The binder covered a surface made mostly of loops, with a few helical residues, on a SAM-dependent methyltransferase from Campylobacterales. Every structure, gain, loss and tie described here was a computational estimate, not a measurement.

Target sequence: MSRYCPICETYHEKFNSFGLKPREDALCPNCGSLERHRLSWLVIKDKIVNKDITNKNLLHIAPEKIFMQKFTNLFKENYLTADLYDKNAKINMDITNIEYIEESFDYIYCSHVLEHIIDDKKAMKELNRVLKKDGWAILLVPIMTKGPTEEDFSITDSKERIKHYGHPEHVRNYGFDYIDRLTESDWKVEVIYPEDFLNPEEIEFMGITKAAGEIYFCTKKQ

Starting 66-residue minibinder: MSDYWFEQRPSEAKRAFKIVEDFLKDDPEDLKRLRALRKEVQANGGIYTQEQMLEFFDLVEKALEQ

Modelled complex:
Amino acid sequence: MSRYCPICETYHEKFNSFGLKPREDALCPNCGSLERHRLSWLVIKDKIVNKDITNKNLLHIAPEKIFMQKFTNLFKENYLTADLYDKNAKINMDITNIEYIEESFDYIYCSHVLEHIIDDKKAMKELNRVLKKDGWAILLVPIMTKGPTEEDFSITDSKERIKHYGHPEHVRNYGFDYIDRLTESDWKVEVIYPEDFLNPEEIEFMGITKAAGEIYFCTKKQ
Amino acid sequence: MSDYWFEQRPSEAKRAFKIVEDFLKDDPEDLKRLRALRKEVQANGGIYTQEQMLEFFDLVEKALEQ
């Protein structure tokens, strides 16, 4: 078998294509994970391996189905899902105004949410506030431009947002200054690339190509 | 249009379909196609196959041409 999905732990001859300019070996045929999900999973696993997480909680914002069983098995009742609109999440939450006290959560996973939020820095500061001092957050966004972040909040129409941002609910295209927005919001950021811990054969084997991007691993500044 | 409509999660699949349904409200054949697709994707927790992704974007493109 020439491919392995580390999330659902299945072997395949190939992953399926996915996307408009289709990417080969992108979609796991068993669980539906994409390149970035497999990368995120490996980093999360590494950050909890050999740790006693019995009393640790994970706040998972706008949860992806592919992670739900894995996180339920790991964190059990301490796995907390949150969404602004989806009533199937355990917690109804607006991450620009989180109704929890400071230092409530050990770990936070928030992927591809901040680009939907007008005041993303307010959300970044709220996520920082509710994280415990020795906790971590993985705060991911699509990096859509090589230049600085592009945003124009006068664009509110869904069809105009598709035209400008490629999605009817995106309010910005993040660029090279995404890290700066995080550090200005009191985050210490480590950028983790697949090549930092995987060789080329492992990258190909798990379908973690350039489309996976990088992981923004965030901790509190002291 | 970007691939980031497809985060493989329940909340976005639900919201994305509602937006496109509104675009297609005057096109009953296309709306019927969209609703059938929505049922399939929602039953699988918001996970799209490549074929479902292409079908969804075909409907989005038709909606935007109006």
């Amino acid at each position: 078998m020439s491919r392995y999905c580390p999330i659902c732990e299945t072997y395949h001859e190939k992953f399926n294509s996915f996307g408009l300019k289709p990417r080969e070996d992108a979609l796991c045929p068993n669980c539906g994970s994409l390149e970035r999900h497999r990368l995120s999973w490996l980093v999360i696993k590494d950050k909890i391996v050999n740790k006693d997480i019995t009393n640790k909680n994970l706040l998972h914002i706008a949860p992806e189905k592919i992670f739900m069983q894995k996180f339920t098995n790991l964190f059990k009742e301490n796995y907390l899902t949150a969404d602004l609109y989806d009533k199937n999440a355990k917690i109804n939450m607006d991450i620009t105004n989180i109704e929890y006290i400071e230092e409530s959560f050990d770990y936070i996973y928030c992927s591809h949410v901040l680009e939907h939020i007008i005041d993303d820095k307010k959300a970044m500061k709220e996520l920082n506030r509710v994280l415990k001092k020795d906790g971590w957050a993985i705060l991911l966004v699509p990096i859509m431009t090589k230049g600085p972040t592009e945003e124009d909040f006068s664009i509110t129409d869904s069809k105009e947002r598709i035209k400008h941002y490629g999605h009817p609910e995106h309010v910005r295209n993040y660029g090279f200054d995404y890290i700066d927005r995080l550090t200005e919001s009191d985050w210490k950021v480590e950028v983790i690339y697949p090549e930092d811990f995987l060789n080329p054969e492992e990258i190909e084997f798990m379908g973690i190509t350039k489309a996976a991007g990088e992981i923004y691993f965030c901790t509190k500044k002291q | 249009m970007s691939d980031y409509w497809f985060e493989q999660r329940p909340s976005e699949a639900k919201r994305a379909f509602k937006i496109v349904e509104d675009f297609l409200k005057d096109d009953p054949e296309d709306l019927k196609r969209l609703r059938a697709l929505r049922k399939e994707v929602q039953a699988n927790g918001g996970i799209y196959t490549q074929e479902q992704m292409l079908e969804f974007f075909d409907l989005v493109e038709k909606a935007l041409e109006q």

Each design mutated the parent, the best binder so far, and replaced it only if predicted to bind better.

With Glu12→Arg and Leu64→Met, predicted engagement with the target intensified. In the binder's first helix, Glu12 had hydrogen-bonded to target His167; the longer arginine instead bonded to target His116 and the His112 backbone. Met64 kept leucine's packing against target Lys159 and Ile162 and added Lys163. Both mutations were carried forward.

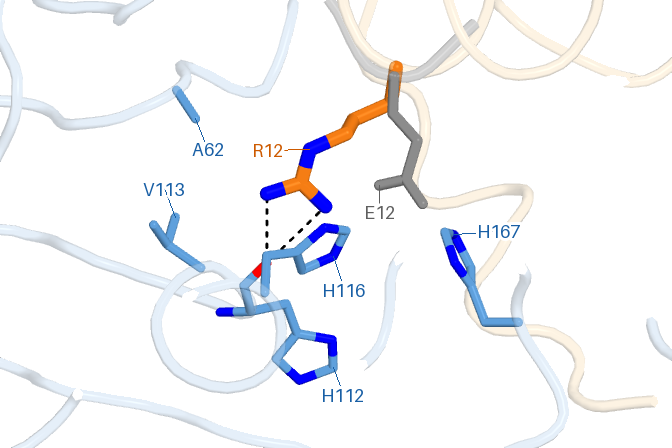
Glu12→Arg near target His112, His116 and His167, with the old side chain gray, the new one orange and target residues blue. Here and below, any dashes link polar atoms that lie close in one sampled model; some don't hold up in repeat predictions, and the text doesn't count them.

Ser2→Asn, Phe6→Ile and Ala16→His together seemed favorable to modelled binding. Asn2, in the binder's opening loop, still held target Gly166 and added Met144 and the Tyr165 backbone. Ile6, like phenylalanine, lay against target Phe18. Ala16 had no stable partner, whereas histidine, which can donate and accept hydrogen bonds, reached target His167 and Glu169. All three entered the parent.

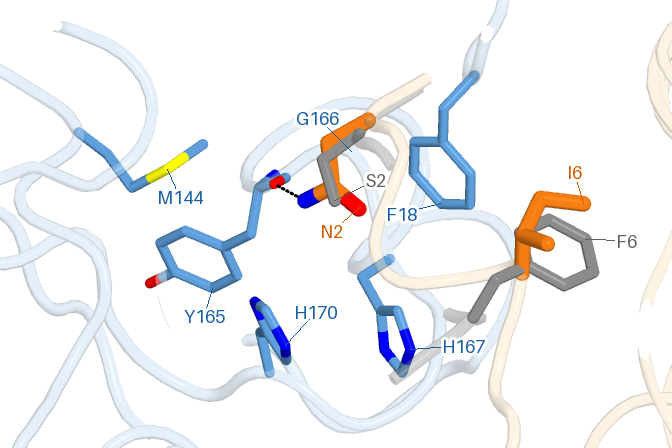
Ser2→Asn and Phe6→Ile beside target Phe18, Met144, Tyr165 and Gly166.

For Trp5→Phe, Arg9→Ala and Ala63→Asp, the computed verdict was a large loss. Phe5 still met target Ile162 and Pro168, but lacked the indole NH and lost tryptophan's bond to the Gly166 backbone. Ala9 gave up arginine's bonds to the backbones of target Ala62 and Ser111. A new salt bridge from Asp63 to target Lys159 apparently could not compensate.

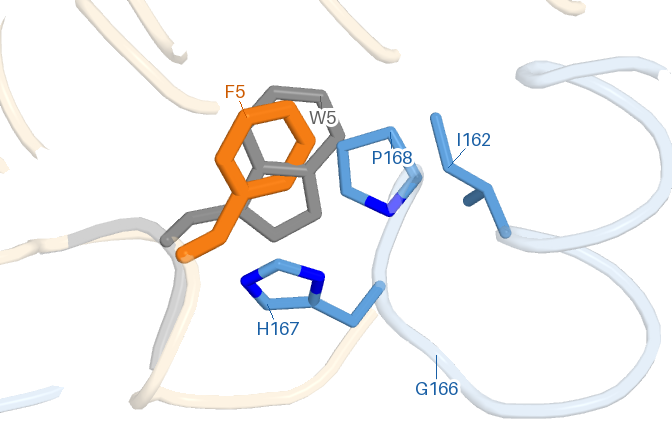
Trp5→Phe with target Ile162, Gly166, His167 and Pro168.

Tyr4→Ser, Tyr48→Phe and Met64→Leu disfavored binding in the model. Tyr4 had nestled among target Arg36, His112, Pro142 and His170, a space that little serine hardly reached. Position 48 only grazed the target either way, and Leu64 kept methionine's partners, so the missing ring at position 4 was the likeliest cause.

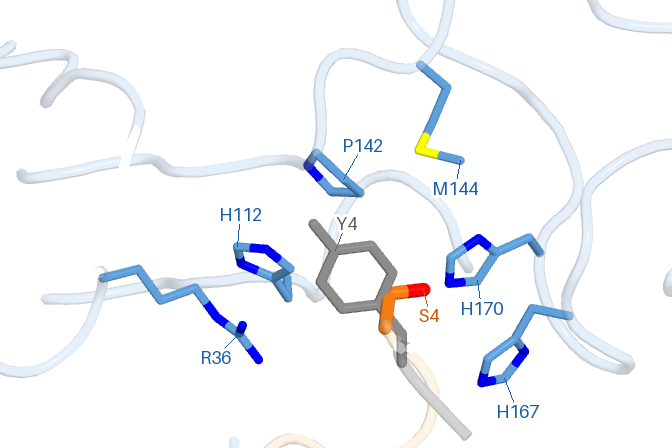
Tyr4→Ser among target Arg36, His112, Pro142 and His170.

Predicted engagement held steady with Glu7→Asp, Ala63→Gly and Met64→Leu. Neither acid at position 7 had a firm partner. Gly63 kept its bond to target Lys159, which used the binder's backbone, and Leu64 still rested on target Lys159 and Ile162. The parent was retained.

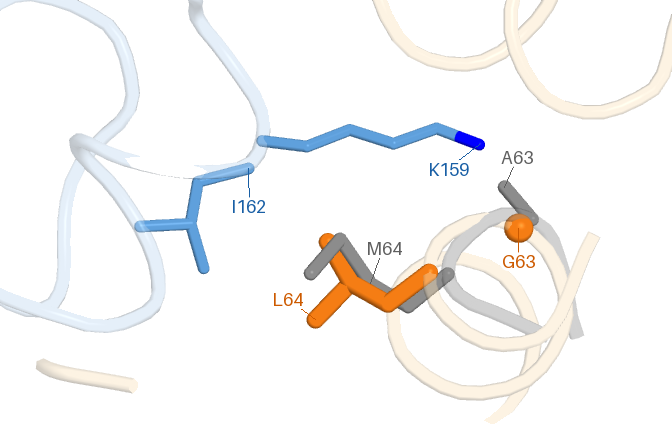
Met64→Leu and Ala63→Gly beside target Lys159 and Ile162.

Tyr4→Arg, Arg15→Gln and Phe57→Leu appeared strongly unfavorable to computed binding. Arg4 only brushed target Pro142 and Met144; a positive charge may have been unwelcome near target Arg36. Neutral Gln15 gave up the salt bridge to target Glu169, while Leu57 preserved the contact with target Leu20.

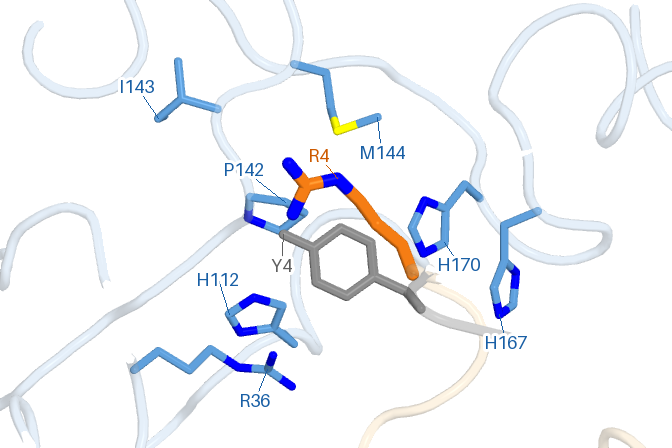
Tyr4→Arg near target Arg36, His112, Pro142 and Met144.

The prediction for Pro10→Leu with Met53→Ile was a large loss. No reliable bound arrangement emerged, so new contacts could not be read. In the parent, Met53 touched target Phe18, while Pro10 had no lasting target contact. Proline restricts the backbone, so it may have helped shape the start of the first helix.

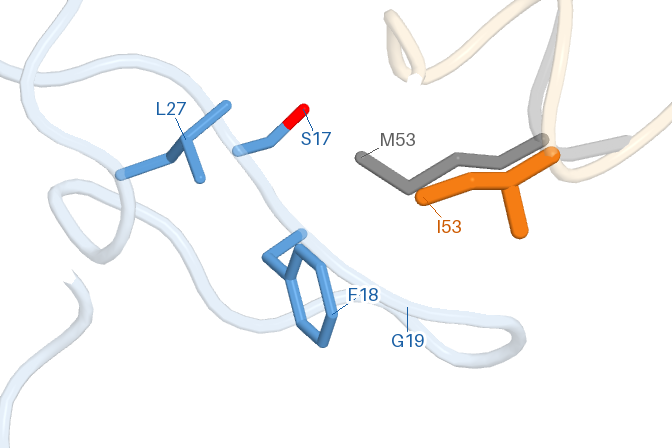
Met53→Ile near target Phe18 and Gly19, with the variant laid onto the parent's pose.

Tyr4→Leu, His16→Ser and Phe57→Leu weighed heavily against predicted binding. Leu4 touched target Pro142, Met144, Gly166 and His170 but left Arg36 and His112, and nearby binder Asn2 lost its backbone-directed bonds. Ser16 was apparently too short to reach target His167 and Glu169. Leu57 again stayed on target Leu20.

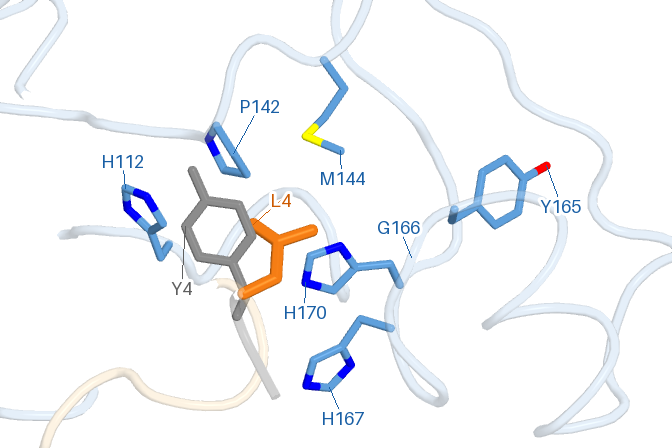
Tyr4→Leu among target His112, Pro142, Met144 and His170.

With Trp5→Met, Arg15→Trp and Gly45→Tyr, modelled engagement faded sharply, and the binder could not be placed with confidence. The mutations removed the indole that bonded to target Gly166, the charge paired with target Glu169, and a flexible loop glycine whose backbone bonded to target Lys65. Any of these could have mattered.

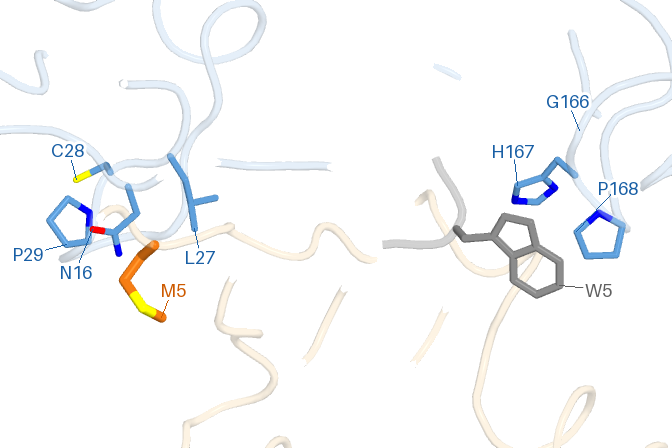
Trp5→Met near target Gly166, His167 and Pro168, with the variant superimposed on the parent's pose.

Arg12→Lys, Arg15→Leu and Ile47→Thr seemed highly unfavorable to predicted binding, leaving no trustworthy pose. Lysine kept the charge at position 12 but not the guanidinium group that had bonded to target His112. Leucine could not form a salt bridge with target Glu169, and threonine offered less nonpolar surface where Ile47 had met target Cys31 and Gly32.

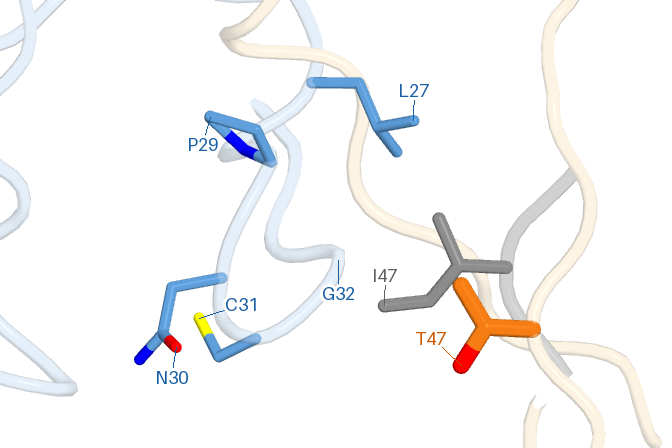
Ile47→Thr near target Cys31 and Gly32, with the variant overlaid on the parent's pose.

For Met53→Ile with Met64→Leu, the computed verdict was neutral, and the parent stayed. Ile53 kept target Phe18 and added Gly19, while Leu64 kept target Lys159 and Ile162. Tolerance of Ile53 pointed to Pro10→Leu as the likelier cause of the earlier loss. Tolerance of Leu64 suggested that Arg12 had supplied the first gain.

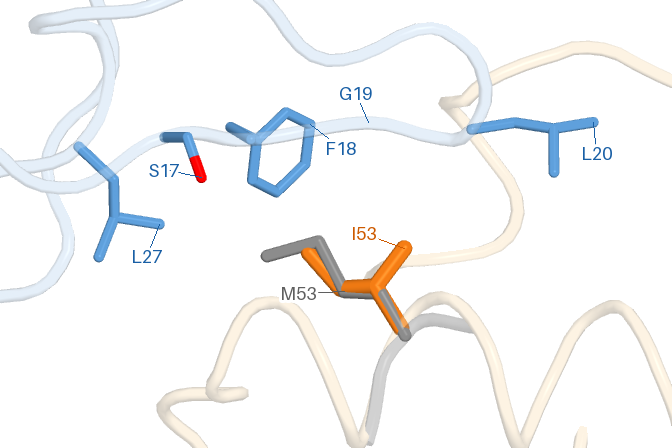
Met53→Ile beside target Phe18, Gly19 and Leu20.

Arg9→Gln, His16→Gln and Phe57→Tyr disfavored modelled binding. Gln9 kept the bond to the target's Ala62 backbone but lost Ser111. Gln16 held target His167 but not Glu169, and Tyr57 remained on target Leu20. Both glutamines thus appeared to reproduce only part of the original hydrogen bonding.

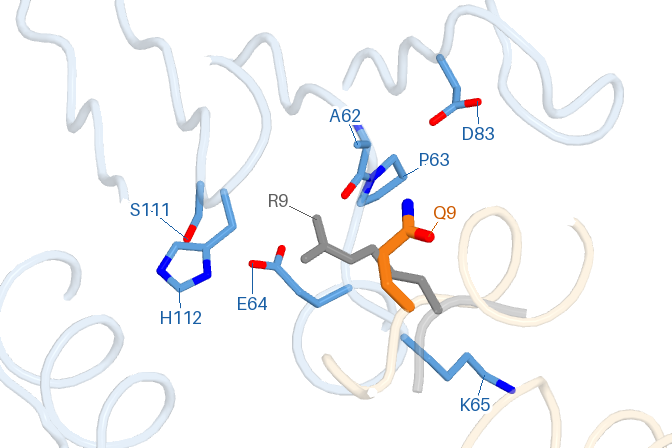
Arg9→Gln near target Ala62, Pro63, Glu64 and Ser111.

Predicted engagement weakened with Tyr48→Leu and Ala63→Lys. Position 48 remained marginal to the interface. Lys63 lost the backbone bond to target Lys159, perhaps because like charges repelled. Binder Tyr4 also slipped from target His170, and binder Ile47 from target Cys31 and Gly32, shifts that the local contacts did not explain.

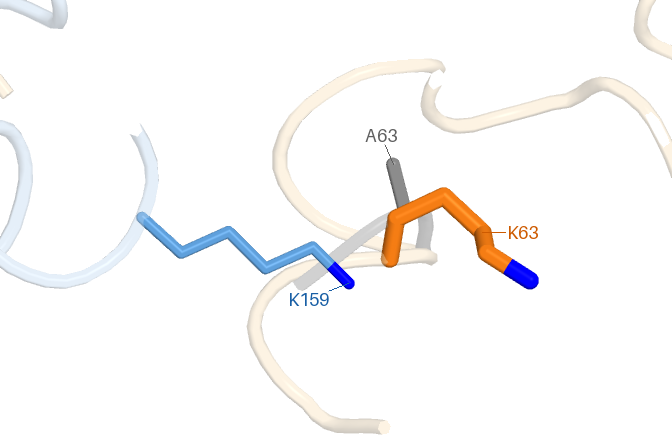
Ala63→Lys beside target Lys159.

Tyr4→Lys, Arg12→Gln and Gln50→Met looked very unfavorable to computed binding. Lys4 lay against target Pro142 and Met144 but abandoned Arg36, His112 and His170. Gln12 bonded to target His116 instead of the His112 backbone. In the third helix, nonpolar Met50 touched target Ser17 and Phe18 but could not replace glutamine's hydrogen bonds to Ser17 and Gly19.

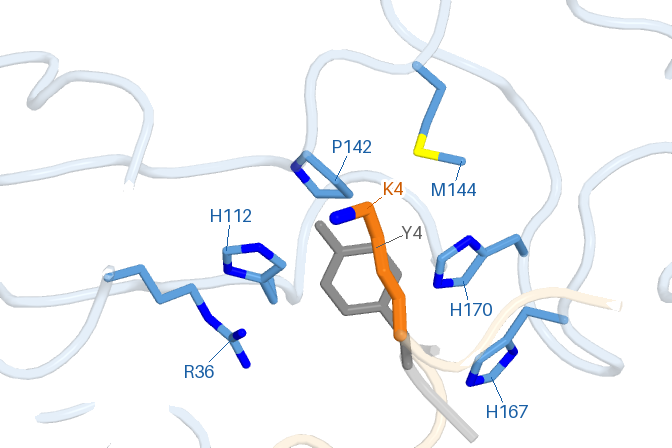
Tyr4→Lys among target Arg36, His112, Pro142 and Met144.

The modelled verdict on Arg12→Leu, His16→Tyr and Phe23→Trp was a loss. Leu12 had no stable partner, whereas Tyr16 preserved the bonds to target His167 and Glu169. Trp23 kept target Lys159 and Ile162 but left Ser158. Losing arginine's polar reach was a plausible cause, though it was not isolated.

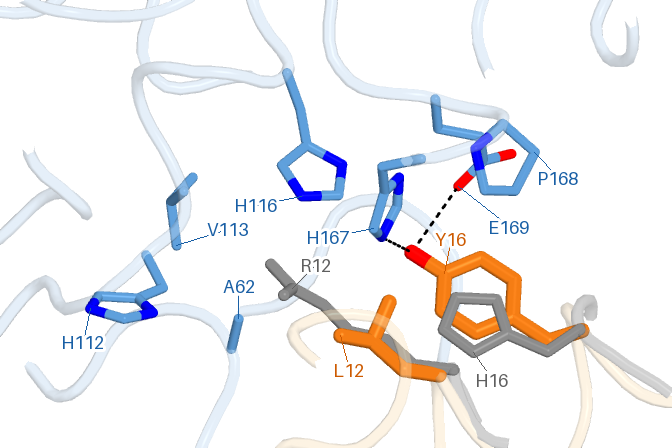
His16→Tyr and Arg12→Leu near target His112, His116, His167 and Glu169.

The best design overall was the second, carrying Ser2→Asn, Phe6→Ile, Glu12→Arg, Ala16→His and Leu64→Met. It had a confidently modelled interface and was predicted to bind far better than the start.

Final sequence: MNDYWIEQRPSRAKRHFKIVEDFLKDDPEDLKRLRALRKEVQANGGIYTQEQMLEFFDLVEKAMEQ

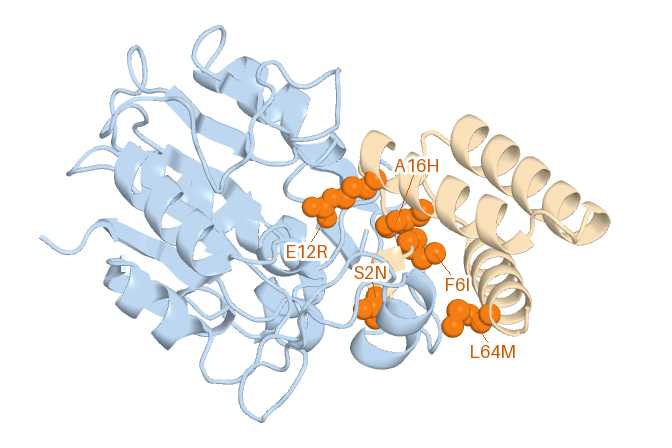
The final complex, with the target pale blue, the binder pale orange and side chains differing from the start as orange spheres.

Because mutations came in groups, preferences at single positions remained inferences. In the binder's opening loop, the predictions favored Tyr4 among target Arg36, His112, Pro142 and His170, Trp5 for both packing and a bond to target Gly166, and Arg9 reaching the target backbone. Along the first helix, they favored Arg12 toward target His112 and His116, a positive Arg15 opposite target Glu169, and a hydrogen-bonding side chain such as His16 spanning target His167 and Glu169. Polar Gln50 suited target Ser17 and Gly19.

Nonpolar contacts at binder positions 53 and 64 were more forgiving, accepting isoleucine and leucine respectively, and position 63 accepted alanine or glycine. The predictions argued against small, aliphatic or positive replacements for Tyr4, a charge at position 63, removing either helical arginine, and disturbing Pro10, even though it made no steady contact with the target.